# Editing a nanobody against a bacterial DUF4926 protein

The target, a bacterial DUF4926 domain-containing protein or one domain of it: MKPFDVVRITRLRDDRFALQKPDQLRHPAVGDIGAIVEAYTWPSQAFEVECVDPNSGATVWLEAMYPEELELVQSYS

The starting nanobody: QLQLVESGGGLVQAGGSMRLSCAASRNFLAYIAGWHRQAPGKQRELVAKIYRGNTDYADSVKGRFTISRDNTKNTVYLQMNSLKVEDTAVYYCAAIDLYDAEDYWGQGTQVTVSS

Predicted complex (target, then binder):
Amino acid sequence: MKPFDVVRITRLRDDRFALQKPDQLRHPAVGDIGAIVEAYTWPSQAFEVECVDPNSGATVWLEAMYPEELELVQSYS
Amino acid sequence: QLQLVESGGGLVQAGGSMRLSCAASRNFLAYIAGWHRQAPGKQRELVAKIYRGNTDYADSVKGRFTISRDNTKNTVYLQMNSLKVEDTAVYYCAAIDLYDAEDYWGQGTQVTVSS
């Protein structure tokens, strides 16, 4: 998985979003589709994933996700 | 159905510049978009891609080509500078929808670089 990959959220490892962002209306959920916009290696492997509204292009959420929470749907190549 | 139409191709001398445009039939902000090219007898290759504020380029065009978009015109551009004969190809605009994972392609525009 790398930037520009389309991914699906297949699970959530923990409750970090509810604990760290209790006022955020919409958190990542299983079944969500997003695009990887950045890859991280420190402190551990993670990917910045953006979920957008398909009609407006407005950001629904933009969060760091773990590899085990994601499934590759498609690469842009 | 998203429709993509390329324009701006033609004949240019080596060292010259050219800008390609890809007009979309509707808002495609939720799409990953890019430019590909296919030279005679070669496989189609990715040239550049753009998603939101992020861009990436093939090594062969880095520093010479710039991809950009104008969201008010539903258009993606490829600015090609310092053109070389090996840049001669048919250039295709392509996009993928995050939500249905379908590929959308334009018909292509010919770019010919003469020495």

Let's begin with the site, a surface of strands and loops. In the starting model, target Tyr76 lay among binder residues from the framework and all three complementarity-determining regions (CDRs). CDR2 met target Phe4, Ala35, Val37 and Glu50, while CDR3 reached target Val6, Ile33, Pro54 and Gln74.

Nothing here was measured in an experiment; the structures and the effects on binding were all computed. Numbering runs sequentially along each chain and follows no antibody scheme. A script chose the edits, always in the binder, and applied them to the best design so far, which we'll call the baseline.

## 1. p.Arg52Thr

Our first edit, p.Arg52Thr in CDR2, was predicted to be beneficial. Arginine had formed a salt bridge with target Glu50 and a hydrogen bond to the backbone of target Gly57. Threonine gave those up but still lay against Glu50 and hydrogen-bonded to it.

Nearby, binder Tyr51 moved its hydrogen bond to the backbone of that glutamate, and other contacts shifted too. Perhaps a short polar side chain fitted this spot more easily than a long, flexible one. This variant became the baseline.

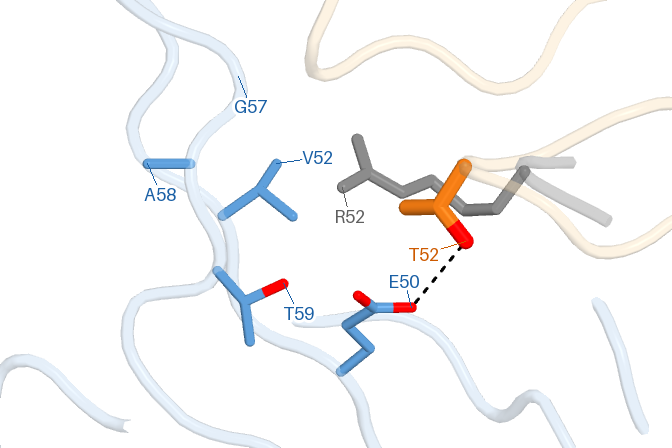
The p.Arg52Thr edit, with the old side chain in gray, the new one in orange, and target residues including Glu50 and Gly57 in blue. Only one of the repeated predictions is pictured each time, with dashes for its possible hydrogen bonds; the text counts only contacts that most of the models share.

## 2. p.Tyr51Asn, p.Asp56Tyr and p.Tyr99Asn

Combining p.Tyr51Asn and p.Asp56Tyr in CDR2 with p.Tyr99Asn in CDR3 was expected to reduce affinity sharply. In the baseline, binder Tyr51 covered target Phe4, Ala35 and Val37, binder Asp56 touched that same phenylalanine, and binder Tyr99 met target Ile33 and Pro54. The variant could not be placed reliably on the target. Losing two aromatic rings from the interface was a plausible cause, but the edits could not be judged separately here.

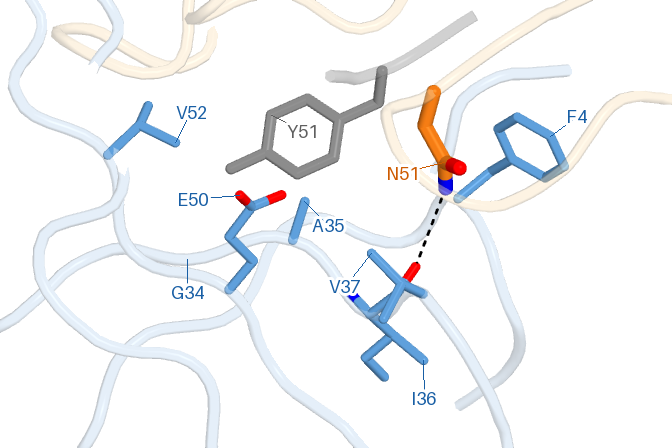
The p.Tyr51Asn edit, with target Phe4, Ala35, Val37 and Glu50.

## 3. p.Tyr51Arg, p.Asp100Tyr and p.Asp103Gln

Together, p.Tyr51Arg, p.Asp100Tyr and p.Asp103Gln were predicted to be strongly deleterious. The arginine gained a salt bridge with target Glu50 but left target Ala35, and binder Thr52 lost its hydrogen bond to the glutamate. In CDR3, position 100 had no steady contact before or after, while position 103 traded a hydrogen bond with target Gln74 for contacts with target Tyr76 and Ser77. Notice that a new salt bridge did not guarantee a better design.

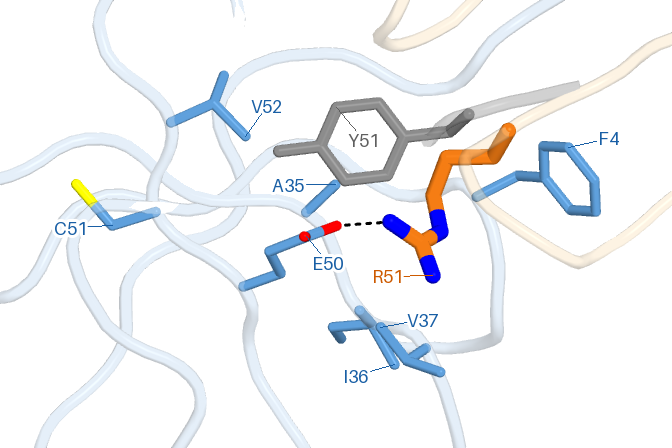
The p.Tyr51Arg edit beside target Phe4, Val37 and Glu50.

## 4. p.Gly34Glu

In CDR1, p.Gly34Glu was expected to hurt badly. The glycine's backbone had hydrogen-bonded to target Tyr76, and with glutamate there, no trustworthy model of the complex emerged. Glycine takes up almost no room, so a charged side chain may have crowded the space around that tyrosine.

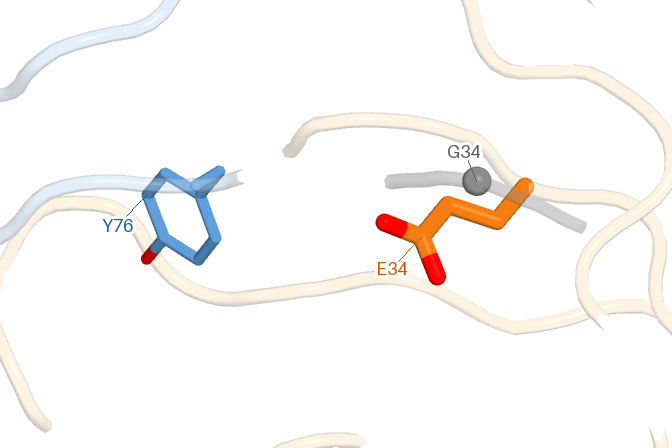
The p.Gly34Glu edit and target Tyr76.

## 5. p.Asn54Asp

Back in CDR2, p.Asn54Asp was expected to reduce affinity. Both side chains touched target Val37, but aspartate brought a negative charge close to target Glu50. Since asparagine and aspartate have nearly the same shape, repulsion was the likeliest explanation.

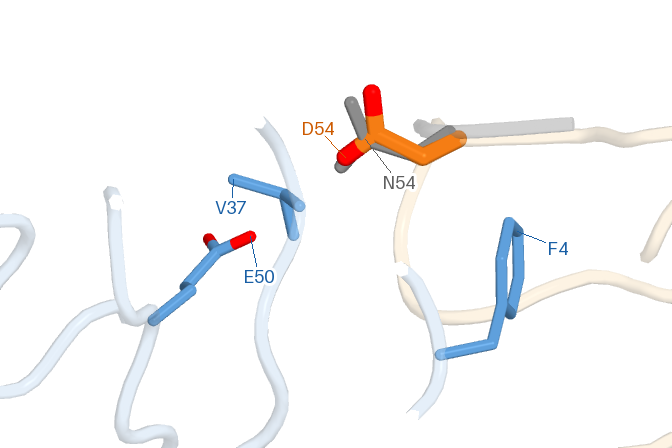
The p.Asn54Asp edit near target Phe4, Val37 and Glu50.

## 6. p.Ala101Val

The CDR3 edit p.Ala101Val was predicted to be neutral. Alanine had only grazed target Gln74, whereas valine rested against target Val73 and Gln74. Extra contact here apparently offered little, and the baseline kept its alanine.

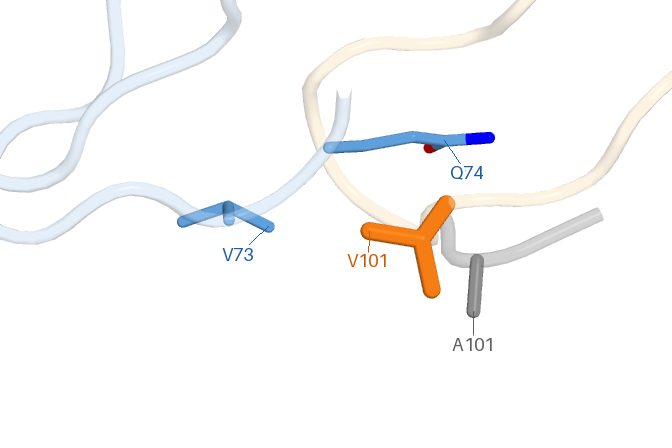
The p.Ala101Val edit alongside target Val73 and Gln74.

## 7. p.Ile32Phe, p.Tyr51Ile and p.Asp103Asn

A variant with one edit in each CDR, p.Ile32Phe, p.Tyr51Ile and p.Asp103Asn, was expected to hurt severely. Binder Ile32 had touched target Phe4 and Tyr76, binder Tyr51 had shared that phenylalanine, and binder Asp103 had hydrogen-bonded to target Gln74. The new complex was too uncertain to interpret. Reshaping two neighbors of target Phe4 may have spoiled the fit, though no single edit could be blamed.

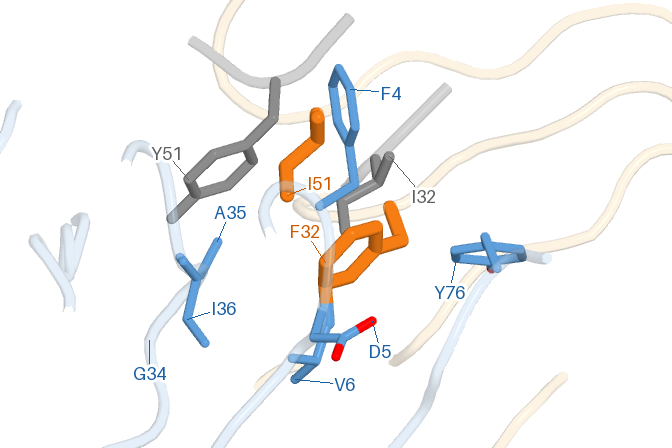
The p.Tyr51Ile and p.Ile32Phe edits, with target Phe4, Val6, Ala35 and Tyr76.

## 8. p.Asp56Val

On its own, p.Asp56Val in CDR2 was predicted to be highly deleterious. Valine touched target Phe4 as aspartate had. Binder Asn54 also gained contact with that ring, and binder Lys49 gained a hydrogen bond to the backbone of target Tyr76. You might think a hydrophobic residue would suit a phenylalanine neighbor, and the contacts did not explain the loss.

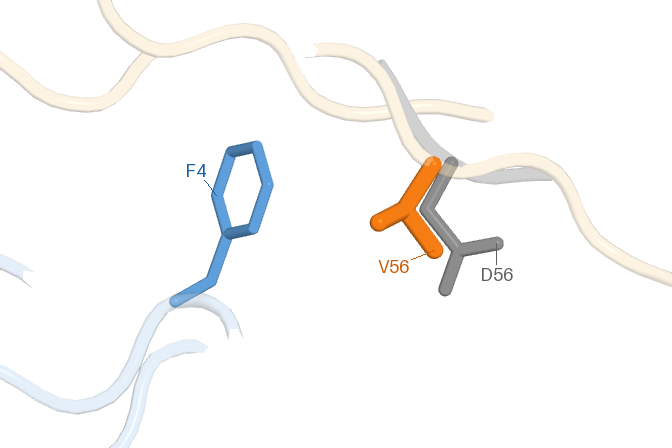
The p.Asp56Val edit next to target Phe4.

## 9. p.Tyr51Asn

Tested alone, p.Tyr51Asn was expected to reduce affinity greatly. Tyrosine had spanned target Phe4, Ala35 and Val37 while hydrogen-bonding to the backbone of target Glu50. With asparagine, the binder found no dependable position, probably because that side chain was too short and polar to cover the patch. This edit was therefore enough to cause a setback like that of variant 2, although the other edits there might also have hurt.

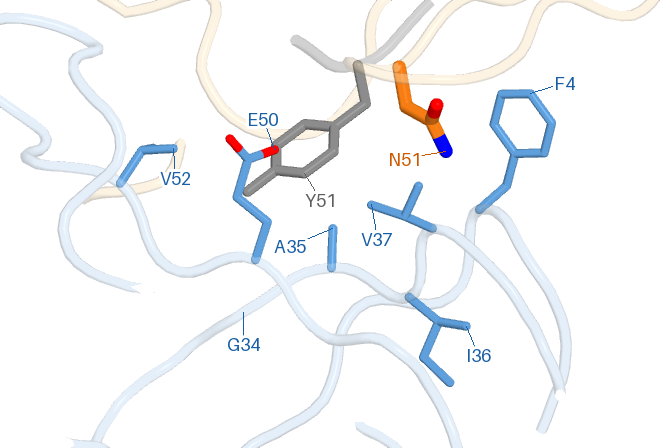
The p.Tyr51Asn edit among target Phe4, Ala35, Val37 and Glu50.

## 10. p.Leu98Phe

In CDR3, p.Leu98Phe was expected to hurt. Leucine had sat against target Val6, Ile33 and Gly34. Phenylalanine kept those neighbors and added target Ala35, so it touched more yet fared worse. A rigid, flat ring may have matched this surface less well than an aliphatic chain.

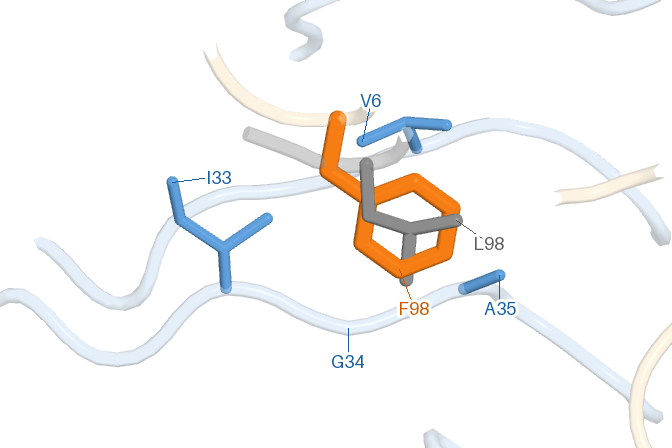
The p.Leu98Phe edit, with target Val6, Ile33, Gly34 and Ala35.

## 11. p.Leu29Phe, p.Tyr51Ile and p.Asp56Gly

The combination of p.Leu29Phe, p.Tyr51Ile and p.Asp56Gly was predicted to be strongly deleterious. In CDR1, phenylalanine added target Asn55 to leucine's contacts with target Ser56 and Gly57. In CDR2, isoleucine lost tyrosine's contact with target Val37 and its hydrogen bond to the target Glu50 backbone, and glycine scarcely reached target Phe4. The thinner CDR2 interface seemed a likely cause, though the edits were not separated.

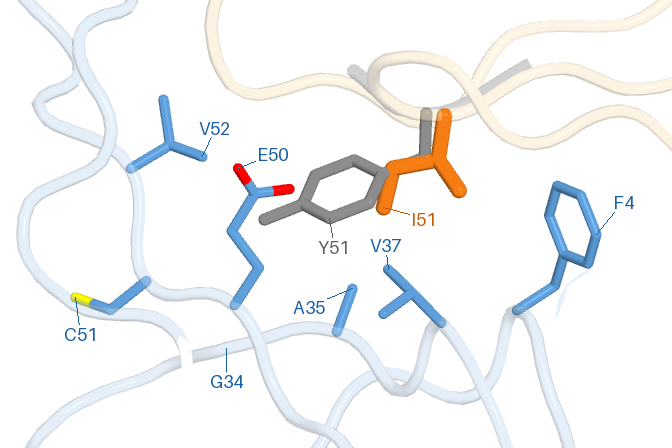
The p.Tyr51Ile edit near target Phe4, Ala35, Val37 and Glu50.

## 12. p.Leu98Trp

The edit p.Leu98Trp was expected to reduce affinity substantially. Tryptophan left target Val6 and spread to target Ala35, Glu50, Cys51 and Val52. Meanwhile, binder Thr52, Asn54 and Tyr99 lost their packing against target Glu50, Val37 and Ile33, respectively. The bulky ring seemed to gain contacts at its neighbors' expense, which would fit the milder loss with phenylalanine.

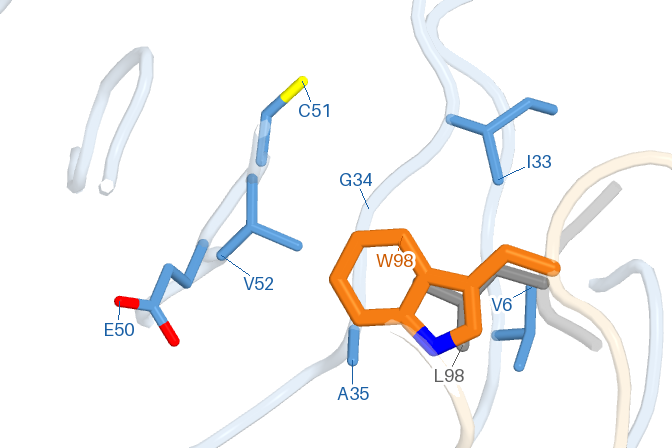
The p.Leu98Trp edit, with target Val6, Ile33, Ala35, Glu50 and Val52.

## 13. p.Leu98Gln

At the same position, p.Leu98Gln was predicted to be deleterious. Glutamine kept contact with target Val6 but exchanged leucine's packing against target Ile33 and Gly34 for a hydrogen bond to the Ile33 backbone. Pulling an amide out of water costs energy, and on this nonpolar patch the new bond probably did not repay it.

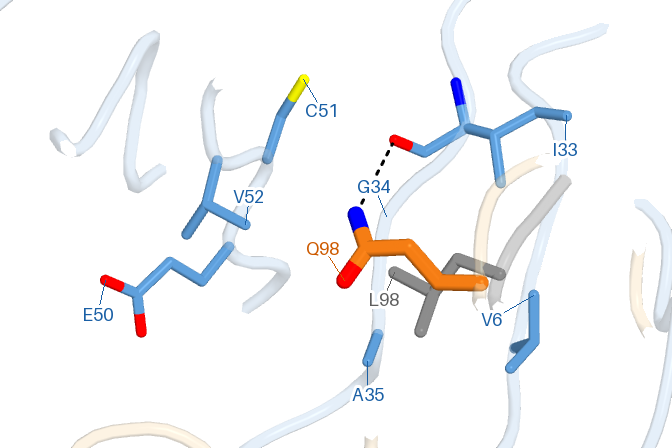
The p.Leu98Gln edit beside target Val6, Ile33 and Gly34.

## 14. p.Leu29Phe, p.Gly34Asp and p.Tyr99Phe

Making p.Leu29Phe, p.Gly34Asp and p.Tyr99Phe together was expected to hurt a great deal. The leucine had touched target Ser56 and Gly57, the glycine had bonded to target Tyr76, and the tyrosine had covered target Ile33 and Pro54. No convincing arrangement emerged for the variant. Given variant 4, we might suspect the acidic residue at binder position 34, but aspartate was never tested there alone.

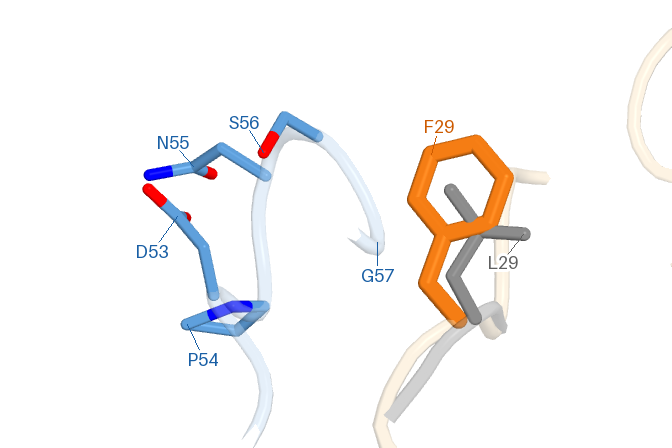
The p.Leu29Phe edit and the target stretch from Asp53 to Gly57.

## 15. p.Ala30Arg

The CDR1 edit p.Ala30Arg was expected to reduce affinity. Arginine preserved alanine's contact with target Pro54 and added a hydrogen bond to its backbone, and further hydrogen bonds appeared elsewhere. These contacts did not account for the outcome, although immobilizing a long, charged side chain may have carried a cost.

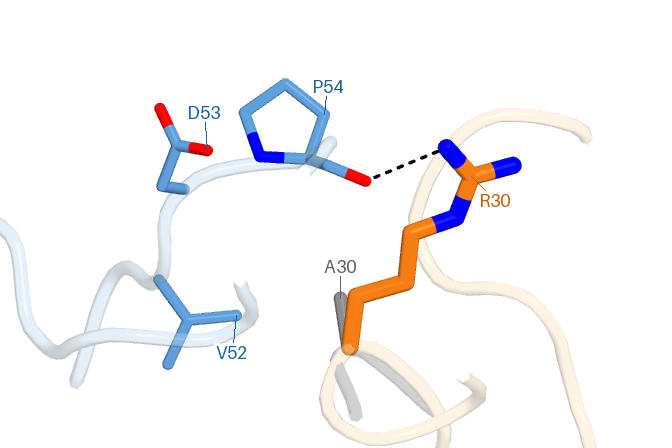
The p.Ala30Arg edit, with target Val52, Asp53 and Pro54.

## 16. p.Asn54Tyr

In CDR2, p.Asn54Tyr was expected to enhance affinity. Tyrosine lay against target Val37 just as asparagine had, so no new partner explained the gain. Its ring may have covered the valine more fully, without the charge that aspartate had placed near target Glu50. The edit joined p.Arg52Thr in the baseline.

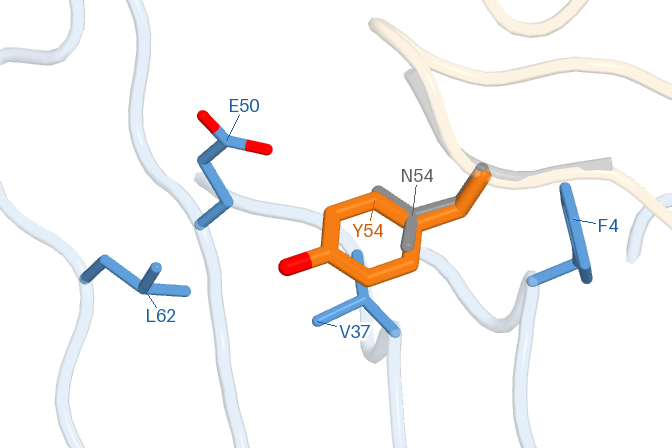
The p.Asn54Tyr edit among target Phe4, Val37, Glu50 and Leu62.

## 17. p.Leu29Phe, p.Ile96Leu and p.Leu98Ile

Against that new baseline, p.Leu29Phe, p.Ile96Leu and p.Leu98Ile were together expected to help. Phenylalanine again extended the CDR1 contact to target Asn55. In CDR3, binder Leu96 retained target Gln74 and Tyr76 as neighbors, and binder Ile98 retained target Val6, Ile33 and Gly34. Binder Asp103 lost its hydrogen bond to target Gln74.

Broader loop coverage or better-fitting branched side chains could have been responsible, but no edit could take the credit alone. All three were kept.

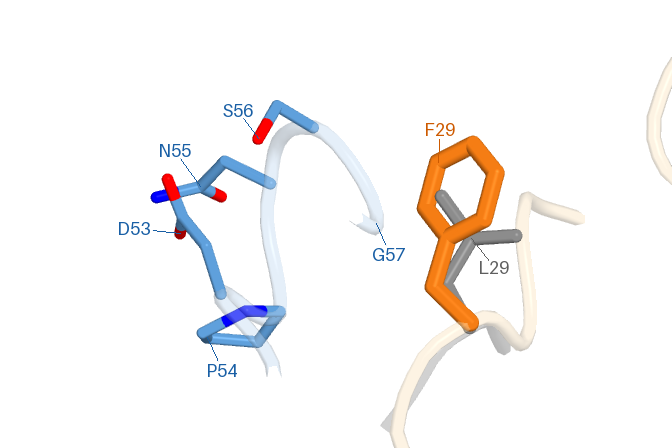
The p.Leu29Phe edit alongside target Asn55, Ser56 and Gly57.

## The resulting design

Variant 17 was the best overall, carrying p.Leu29Phe, p.Arg52Thr, p.Asn54Tyr, p.Ile96Leu and p.Leu98Ile. Together, these edits were predicted to be highly beneficial relative to the start, and the interface was modelled with confidence.

Its sequence: QLQLVESGGGLVQAGGSMRLSCAASRNFFAYIAGWHRQAPGKQRELVAKIYTGYTDYADSVKGRFTISRDNTKNTVYLQMNSLKVEDTAVYYCAALDIYDAEDYWGQGTQVTVSS

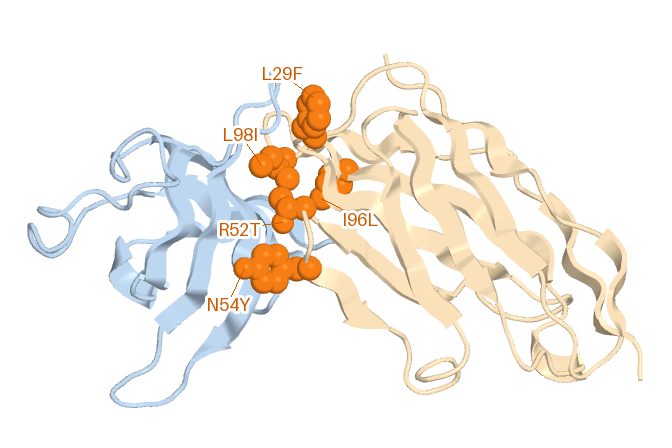
The whole final complex, with the target in pale blue, the binder in pale orange, and side chains that differ from the start as orange spheres.

## What this target wants from a binder

So what should you take away? The predictions favored a close fit around target Tyr76, supplied by binder Ile32, His36, Leu46, Lys49 and Leu96, with backbone hydrogen bonds from binder Gly34 and Ala94. Both variants that put an acidic residue in place of that glycine fared far worse.

Across target Phe4, Ala35 and Val37, they favored tyrosine at binder position 51, and every variant that replaced it suffered heavily. Beside it, they preferred a short hydrogen-bonding threonine at 52 facing target Glu50, an uncharged aromatic tyrosine at 54, and the original aspartate at 56, for reasons the contacts left unclear.

On target Val6, Ile33 and Gly34, they favored a medium-sized aliphatic residue at binder position 98, either leucine or isoleucine. Around the target loop from Pro54 to Gly57, the best design used binder Phe29, Ala30 and Tyr99, though the two rings were never assessed individually.

The predictions argued against negative charge at binder position 54, aromatic bulk or a polar amide at 98, and arginine at 30. They also argued against adding contacts for their own sake, since several variants touched more of the target and were still expected to bind less well.